# An antibody Fv against a cyanobacterial winged helix-turn-helix domain

An arginine at the end of a helix, adjoining a patch of leucines, distinguished the site studied here. The target was a winged helix-turn-helix domain-containing protein from an unclassified Cyanobium, and the binder was an antibody Fv. All structures and outcomes were computed predictions, untested by experiment.

Target sequence: MSRGGESITLTGREFELLHLLLRQPNQVHSREAILNAVWGEQWVGDDNVLDVYIRALRRKLEREGQPTLMQTVRGVGFMLKEAPPRA

Starting design: VH: EVQLVESGGGLVQPGGSLRLSCAASGFTSTFSEMHWVRQSPGKGLEWVARILPFINFKRYADSVKGRFTISADTSKNTAYLQMNSLRAEDTAIYYCSRTSYGNGFAMEYWGQGTLVTVSS VL: DIQMTQSPILLSASVGDRVTITCRASQDINNNLAWYQQRTNGSPRLLIYSASSLYSGVPSRFSGSRSGTDFTLTISSLQPEDEADYYCQQDLGESVTFGAGTKVEIK

A model of the two together, with the target as the first chain:
């Protein structure tokens, strides 16, 4: 049941996505803003690429006991929400 | 307020090992990231390693990969750098630094540094 | 790795001068750049984050700007206490990279 001591593995895109959200947590980042920031303003690919990376990152946060940190705000975008401090 | 204090530096022979500690005091966010940054005498800053403890994410500079291990004990607010197979070029002042969110996740806090000398 | 090319290596200026230091990133890093000051025998100190945001407590004579992959730190009126080494730092990638540094001297 324990996660052992090995470092979590993130792809380069997963890291960039996580770090973007960490710079301004508790704020919703629009899909367009995320795509521009991580894939560049010249991005012309399928928007679904973001959903793939969000899902992958959410799964990795879940494995580390952080399942609610990555939140989807329907019709707007995504945010990394800091849990309240534990008492 | 956050303060960082490095310790564990000293003189060691090539091939030896040393463990650095970085003790923090003050409140630390769940998302705080810790870094080790070194500076050889008369040289610039060189990033060494990072850890994001809440998901156990770690990365290392190529120059230290396989030899150094960063870790953290969040219950003690302390980061560590285990340095093995030390070389002369690892001689430097080692700083720890800590980020906080809301400031671009930049290295907001820095310790005073601890000197590591690798010499026969 | 993302490389940061910092220039000049050495800058000598008089008190009151406007001083500019430049970093060029080897690829697009958006605004993921910070500037640090290090005085002789001191630890680094954050000046600018997110390319252009002034860190709390840093004098307003310091400013940062971005044009594409070119980043500039400006000291609008150099003061004696600004004699130091200055470093840019990118944090887009998994690895962090510092520029080689700029020594600012008062002549």

Numbering is sequential along each chain. Binder residues are marked VH or VL, and unmarked residues belong to the target. Each step was compared with the reference, the best design up to that point.

Initially, VH Phe31 in CDR-H1 lay against Leu22, Pro25, Leu69, Leu80, Lys81 and Glu82. CDR-H2 followed the strand-like stretch from Glu6 to Ile8, while CDR-H3 and VL met the helix bearing Phe15, His19 and Arg23.

## Step 1. CDR-H1 and CDR-H2

With VH Thr30→Ile, VH Phe31→Ile and VH Arg50→Tyr, the design ranked lower. VH Thr30 had grazed Glu82, VH Arg50 had rested on Phe15, and VH Phe31 had covered the patch around Leu22. Isoleucine may have been too small to replace that ring, but the variant could not be placed reliably.

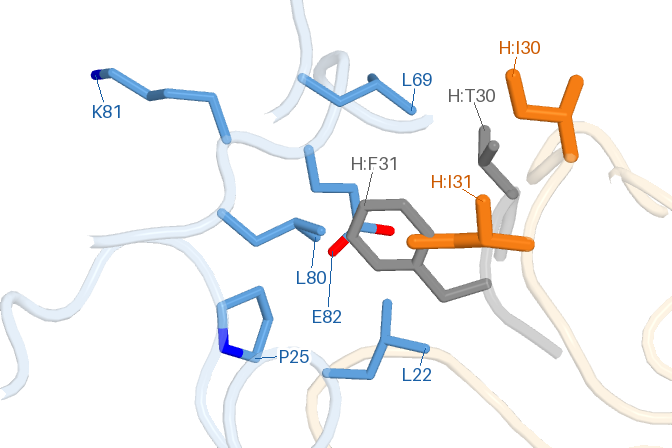
VH Phe31→Ile and VH Thr30→Ile near Leu22, Pro25, Leu69 and Glu82, with old side chains gray, new ones orange and target residues blue. Throughout, dashed lines are the polar contacts of just the one model drawn; the discussion ignores those that don't recur across predictions.

## Step 2. CDR-H2 and CDR-H3

VH Arg50→Phe with VH Phe105→His weakened predicted binding. The original residues had contacted Phe15 and the His19–Leu22 surface, respectively. Histidine perhaps suited the leucine less well, although no dependable pose emerged to show this.

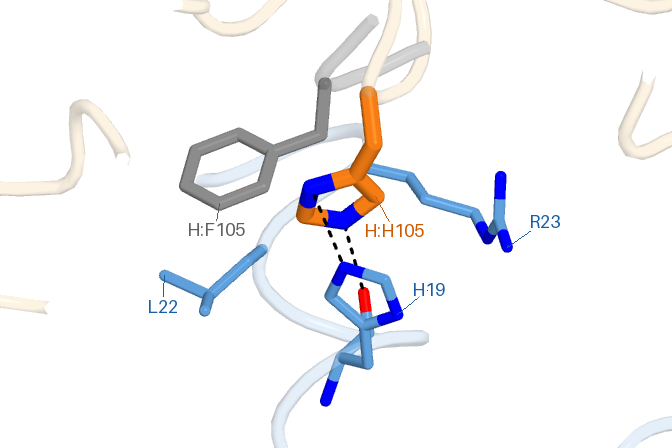
VH Phe105→His beside His19, Leu22 and Arg23.

## Step 3. CDR-H3 and CDR-L3

VH Tyr101→Asn and VL Leu92→Ala left the ranking about level. The shorter asparagine retained Pro25 but lost the tyrosine's packing and hydrogen bond with Glu82, while alanine, like leucine, only brushed the target. New contacts between VH Asp73 and Met1 may have compensated. Neither replacement was kept.

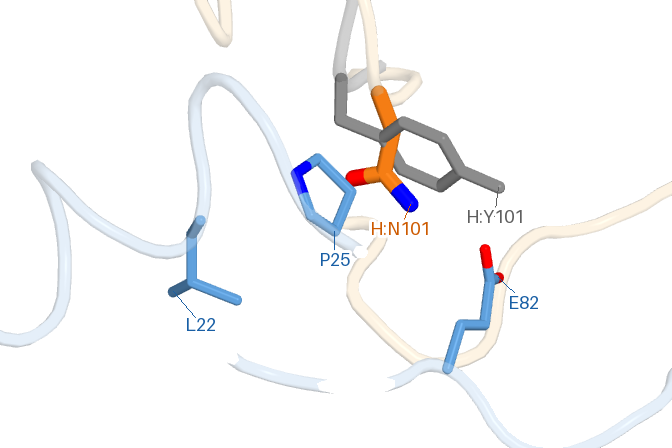
VH Tyr101→Asn near Leu22, Pro25 and Glu82.

## Step 4. CDR-H2 and CDR-L3

Predicted binding was essentially unchanged by VH Ile55→Tyr and VL Leu92→Lys. Tyrosine lay against Leu61 instead of Ile8 and Glu64, and lysine formed a salt bridge with Glu16 and a hydrogen bond to the Ala37 backbone. VH Phe54 lost Leu22 and VH Phe57 lost Ile8, possibly offsetting these gains. The starting design remained the reference.

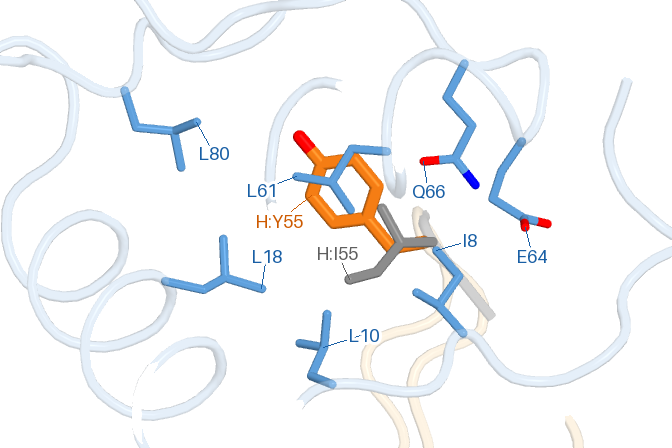
VH Ile55→Tyr among Ile8, Leu61 and Glu64.

## Step 5. CDR-L1

The variant carrying VL Asn30→Arg and VL Asn32→His ranked higher. Where asparagine had scarcely reached Ala37, the long, cationic arginine bonded to its backbone and paired with Glu16. Histidine still lay against Arg23 but lacked the former hydrogen bond, and VL Ser50 now supplied one. Charge complementarity plausibly helped, and both replacements entered the reference.

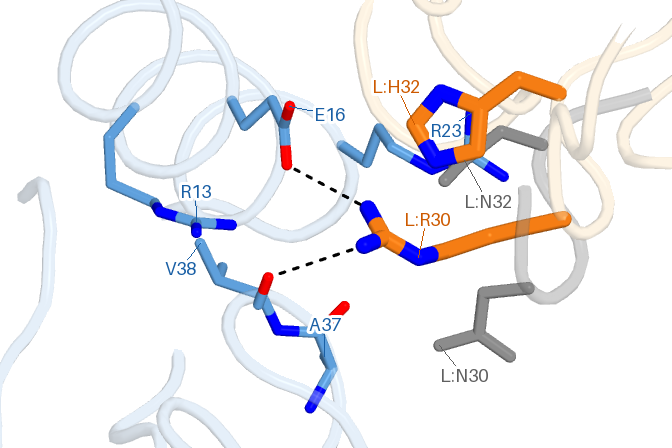
VL Asn30→Arg and VL Asn32→His near Glu16, Arg23 and Ala37.

## Step 6. CDR-H2 and CDR-L3

VH Phe54→Asp, VH Asn56→Gly and VL Gly93→Ser together ranked much lower, and the pose became uncertain. VH Phe54 had sat among Leu22, Leu61 and Leu69, an unfavorable setting for a carboxylate. VH Asn56 had hydrogen-bonded along Glu6 to Ile8, whereas VL Gly93 had only skimmed Phe15. Either VH replacement could have undermined the interface.

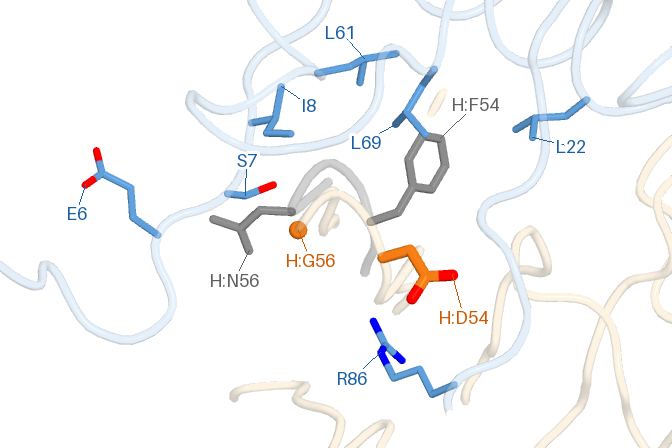
VH Asn56→Gly and VH Phe54→Asp near Glu6, Ile8, Leu22, Leu61 and Leu69.

## Step 7. CDR-H2 and CDR-L3

Combining VH Phe57→Tyr with VL Leu92→Lys strengthened predicted binding, and both were carried forward. Tyrosine preserved the aromatic packing on Leu10 and Phe15 but released Ile8. This time lysine only grazed Phe15, Glu16 and His19. VL Asp91 gained a salt bridge with Arg23, while VL Arg30 lost its bridge with Glu16, so the contacts offered no simple explanation.

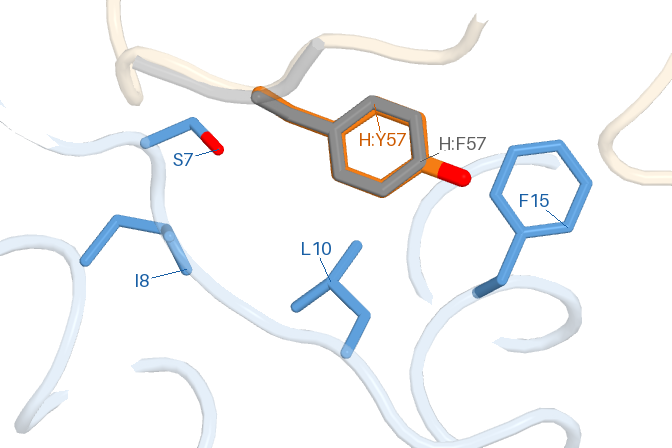
VH Phe57→Tyr beside Ile8, Leu10 and Phe15.

## Step 8. CDR-H2 and CDR-H3

Predicted binding was much weaker after VH Asn56→Ser, VH Tyr101→Met and VH Gly104→Leu. The original residues had hydrogen-bonded to the Glu6 and Ile8 backbone, to Glu82 and to Arg23, respectively. Serine has less reach, methionine lacks a hydroxyl, and leucine restricts a backbone that glycine leaves flexible. Without a credible pose, these explanations remained conjectural.

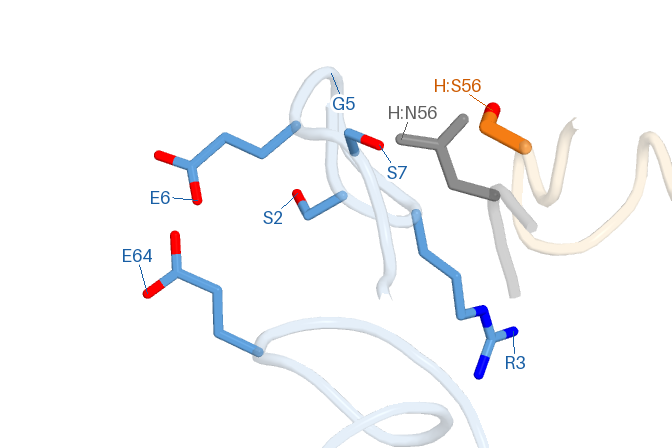
VH Asn56→Ser near Gly5, Glu6, Ser7 and Glu64.

## Step 9. CDR-H3

VH Ser100→Asp, VH Gly102→Arg and VH Phe105→Pro produced a higher-ranking design, which became the reference. Position 100 made no lasting target contact before or after. Arginine formed a salt bridge with Glu82, where glycine had merely brushed Arg23, and proline lay against Arg23 in place of phenylalanine's contacts with His19 and Leu22. VH Tyr101 switched its hydrogen bond from Glu82 to His19, suggesting a reorganized loop that served both residues.

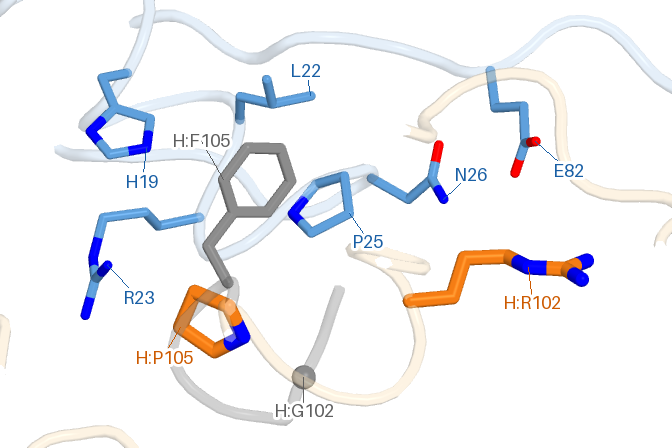
VH Phe105→Pro and VH Gly102→Arg near His19, Leu22, Arg23 and Glu82.

## Step 10. CDR-H3 and CDR-L3

The pairing of VH Asn103→Phe and VL Asp91→Glu ranked lower. Neither residue at VH 103 engaged the target steadily. Glutamate maintained the salt bridge with Arg23 but lost the backbone hydrogen bond to His19, and VH Arg102 parted from Glu82. Conserving the charge apparently did not ensure the same geometry.

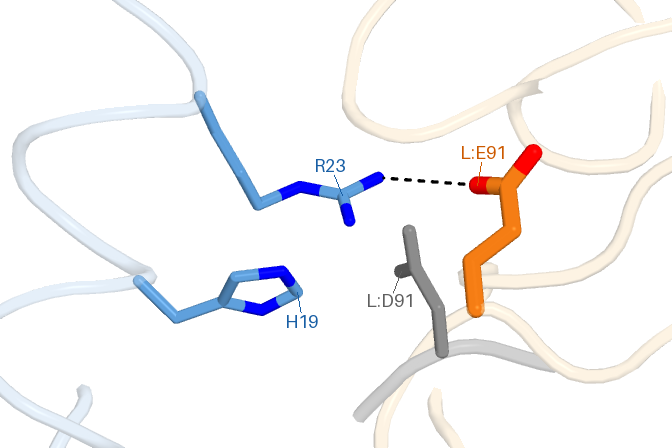
VL Asp91→Glu beside His19 and Arg23.

## Step 11. CDR-H1 and CDR-H2

VH Thr30→Asp and VH Arg50→Trp sharply weakened predicted binding and left no trustworthy pose. Threonine had hydrogen-bonded to Glu82, which aspartate would be expected to repel. VH Arg50 had only lightly touched Phe15 and His19, yet every variant with an aromatic residue there had ranked lower, always alongside other replacements.

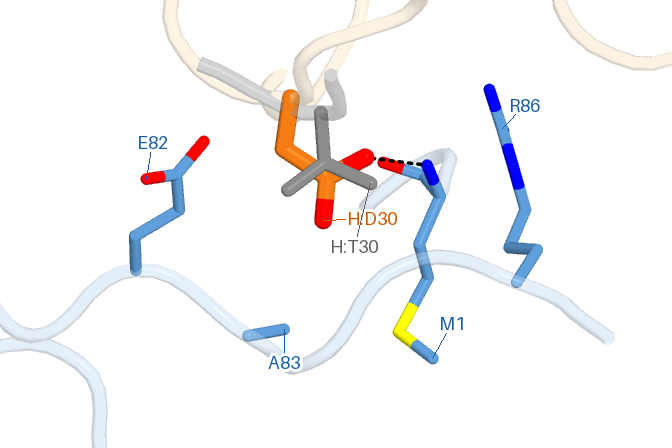
VH Thr30→Asp near Glu82, Ala83 and Arg86.

## Step 12. CDR-H2 and CDR-L3

Introducing VH Leu52→Pro and VL Asp91→Lys lowered the ranking greatly. Proline gave up leucine's packing on Leu22 and just grazed His19. Lysine held neither of aspartate's partners, His19 and Arg23, as might be expected of a positive charge placed near an arginine.

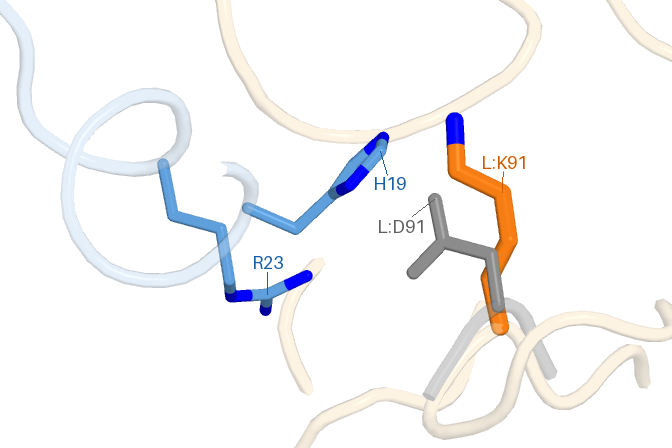
VL Asp91→Lys beside His19 and Arg23.

## Step 13. CDR-L1 and CDR-L3

The design with VL Asn31→Tyr and VL Gly93→Glu ranked far lower. Both positions remained peripheral, near Arg23 and Phe15 respectively, so their own contacts explained little. The effect may have been indirect, since VH Ser29 and VH Arg102 both lost their bonds to Glu82.

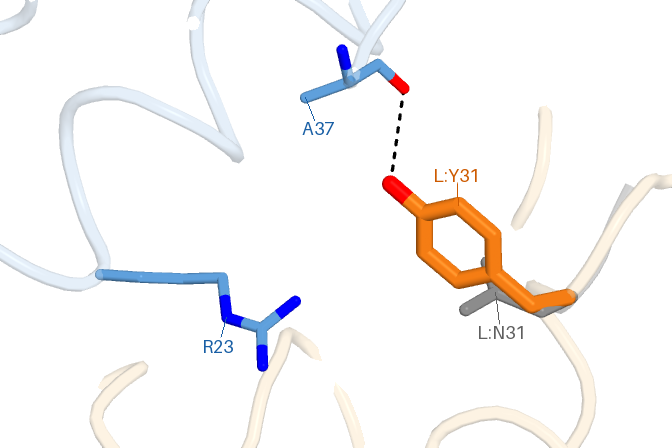
VL Asn31→Tyr near Arg23 and Ala37, with the old binder superimposed on the new pose.

## Step 14. CDR-H1, CDR-H3 and CDR-L3

VH Glu33→Ala, VH Ala106→Gly and VL Asp91→Glu gave markedly weaker predicted binding. The VH positions had no steady target contact in either form, but may have supported CDR-H3, as VH Tyr101 lost His19 and Arg23. Glutamate now kept His19 and lost the Arg23 salt bridge, again reproducing only part of aspartate's role.

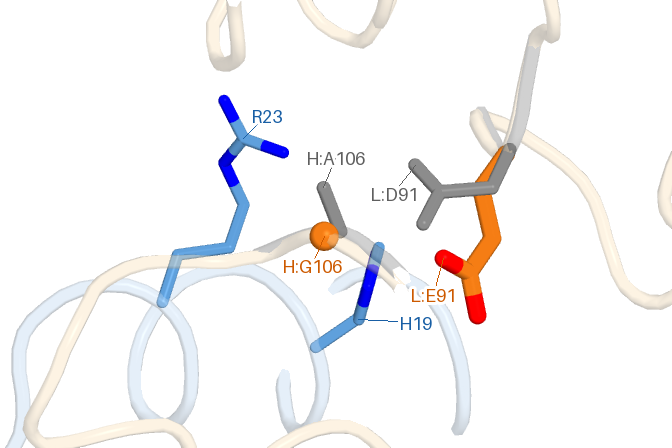
VL Asp91→Glu and VH Ala106→Gly near His19 and Arg23.

## Step 15. CDR-H3

The reversions VH Arg102→Gly and VH Pro105→Phe ranked far below the reference. Phenylalanine covered His19, Leu22 and Arg23, more than proline had, but glycine could not bridge to Glu82, and VH Tyr101 lost its hydrogen bond to His19. Because VH Asp100 remained, the arginine–proline pair evidently mattered in this loop, although their separate contributions were unresolved.

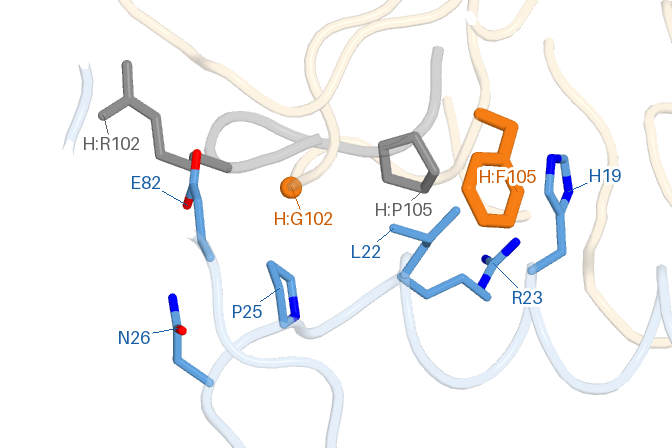
VH Arg102→Gly and VH Pro105→Phe near His19, Leu22, Arg23 and Glu82.

## Step 16. CDR-H1

After VH Thr28→Ile and VH Ser29→Gly, predicted binding was weaker. Position 28 stayed clear of steady contact, while glycine lacked the hydroxyl with which serine could bond to Glu82. The loss of that hydrogen bond was the likeliest cause.

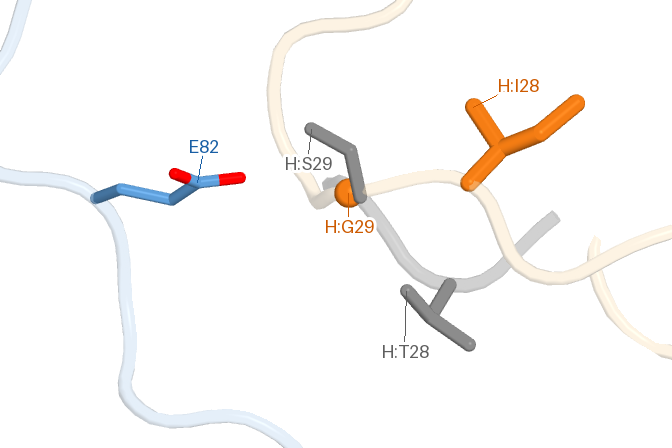
VH Ser29→Gly and VH Thr28→Ile near Glu82.

## The final design and the target's preferences

The best design was the reference established in step 9. It carried VH Tyr57, Asp100, Arg102 and Pro105 with VL Arg30, His32 and Lys92. It ranked far higher than the start, and its interface was predicted with moderate confidence.

Final design: VH: EVQLVESGGGLVQPGGSLRLSCAASGFTSTFSEMHWVRQSPGKGLEWVARILPFINYKRYADSVKGRFTISADTSKNTAYLQMNSLRAEDTAIYYCSRTDYRNGPAMEYWGQGTLVTVSS VL: DIQMTQSPILLSASVGDRVTITCRASQDIRNHLAWYQQRTNGSPRLLIYSASSLYSGVPSRFSGSRSGTDFTLTISSLQPEDEADYYCQQDKGESVTFGAGTKVEIK

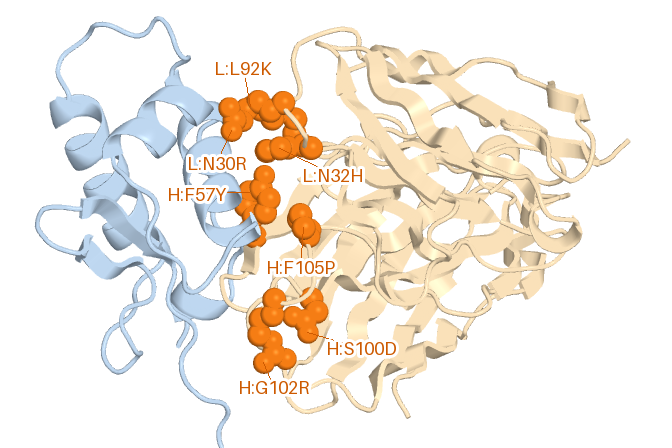
The final complex, with the target pale blue, the binder pale orange and side chains that differ from the start as orange spheres.

The predictions favored a hydrophobic core, with aromatic rings at VH 31 and VH 54 against Leu22 and Leu69, leucine at VH 52 on Leu22, and another ring at VH 57 on Leu10 and Phe15. Asparagine at VH 56 suited the backbone from Gly5 to Ile8.

Around this core, they favored complementary polar groups. Glu82 took hydroxyls at VH 29 and VH 30 and arginine at VH 102, while Glu16 paired with lysine at VL 92. His19 and Arg23 were best served by aspartate at VL 91 and tyrosine at VH 101, with VL His32 and VH Pro105 also against Arg23.

Since replacements were always made in groups, the cautions are inferences. The predictions argued against shrinking or charging the hydrophobic core, placing like charges beside Glu82 or Arg23, lengthening VL Asp91, shortening VH Asn56 and putting an aromatic residue at VH 50.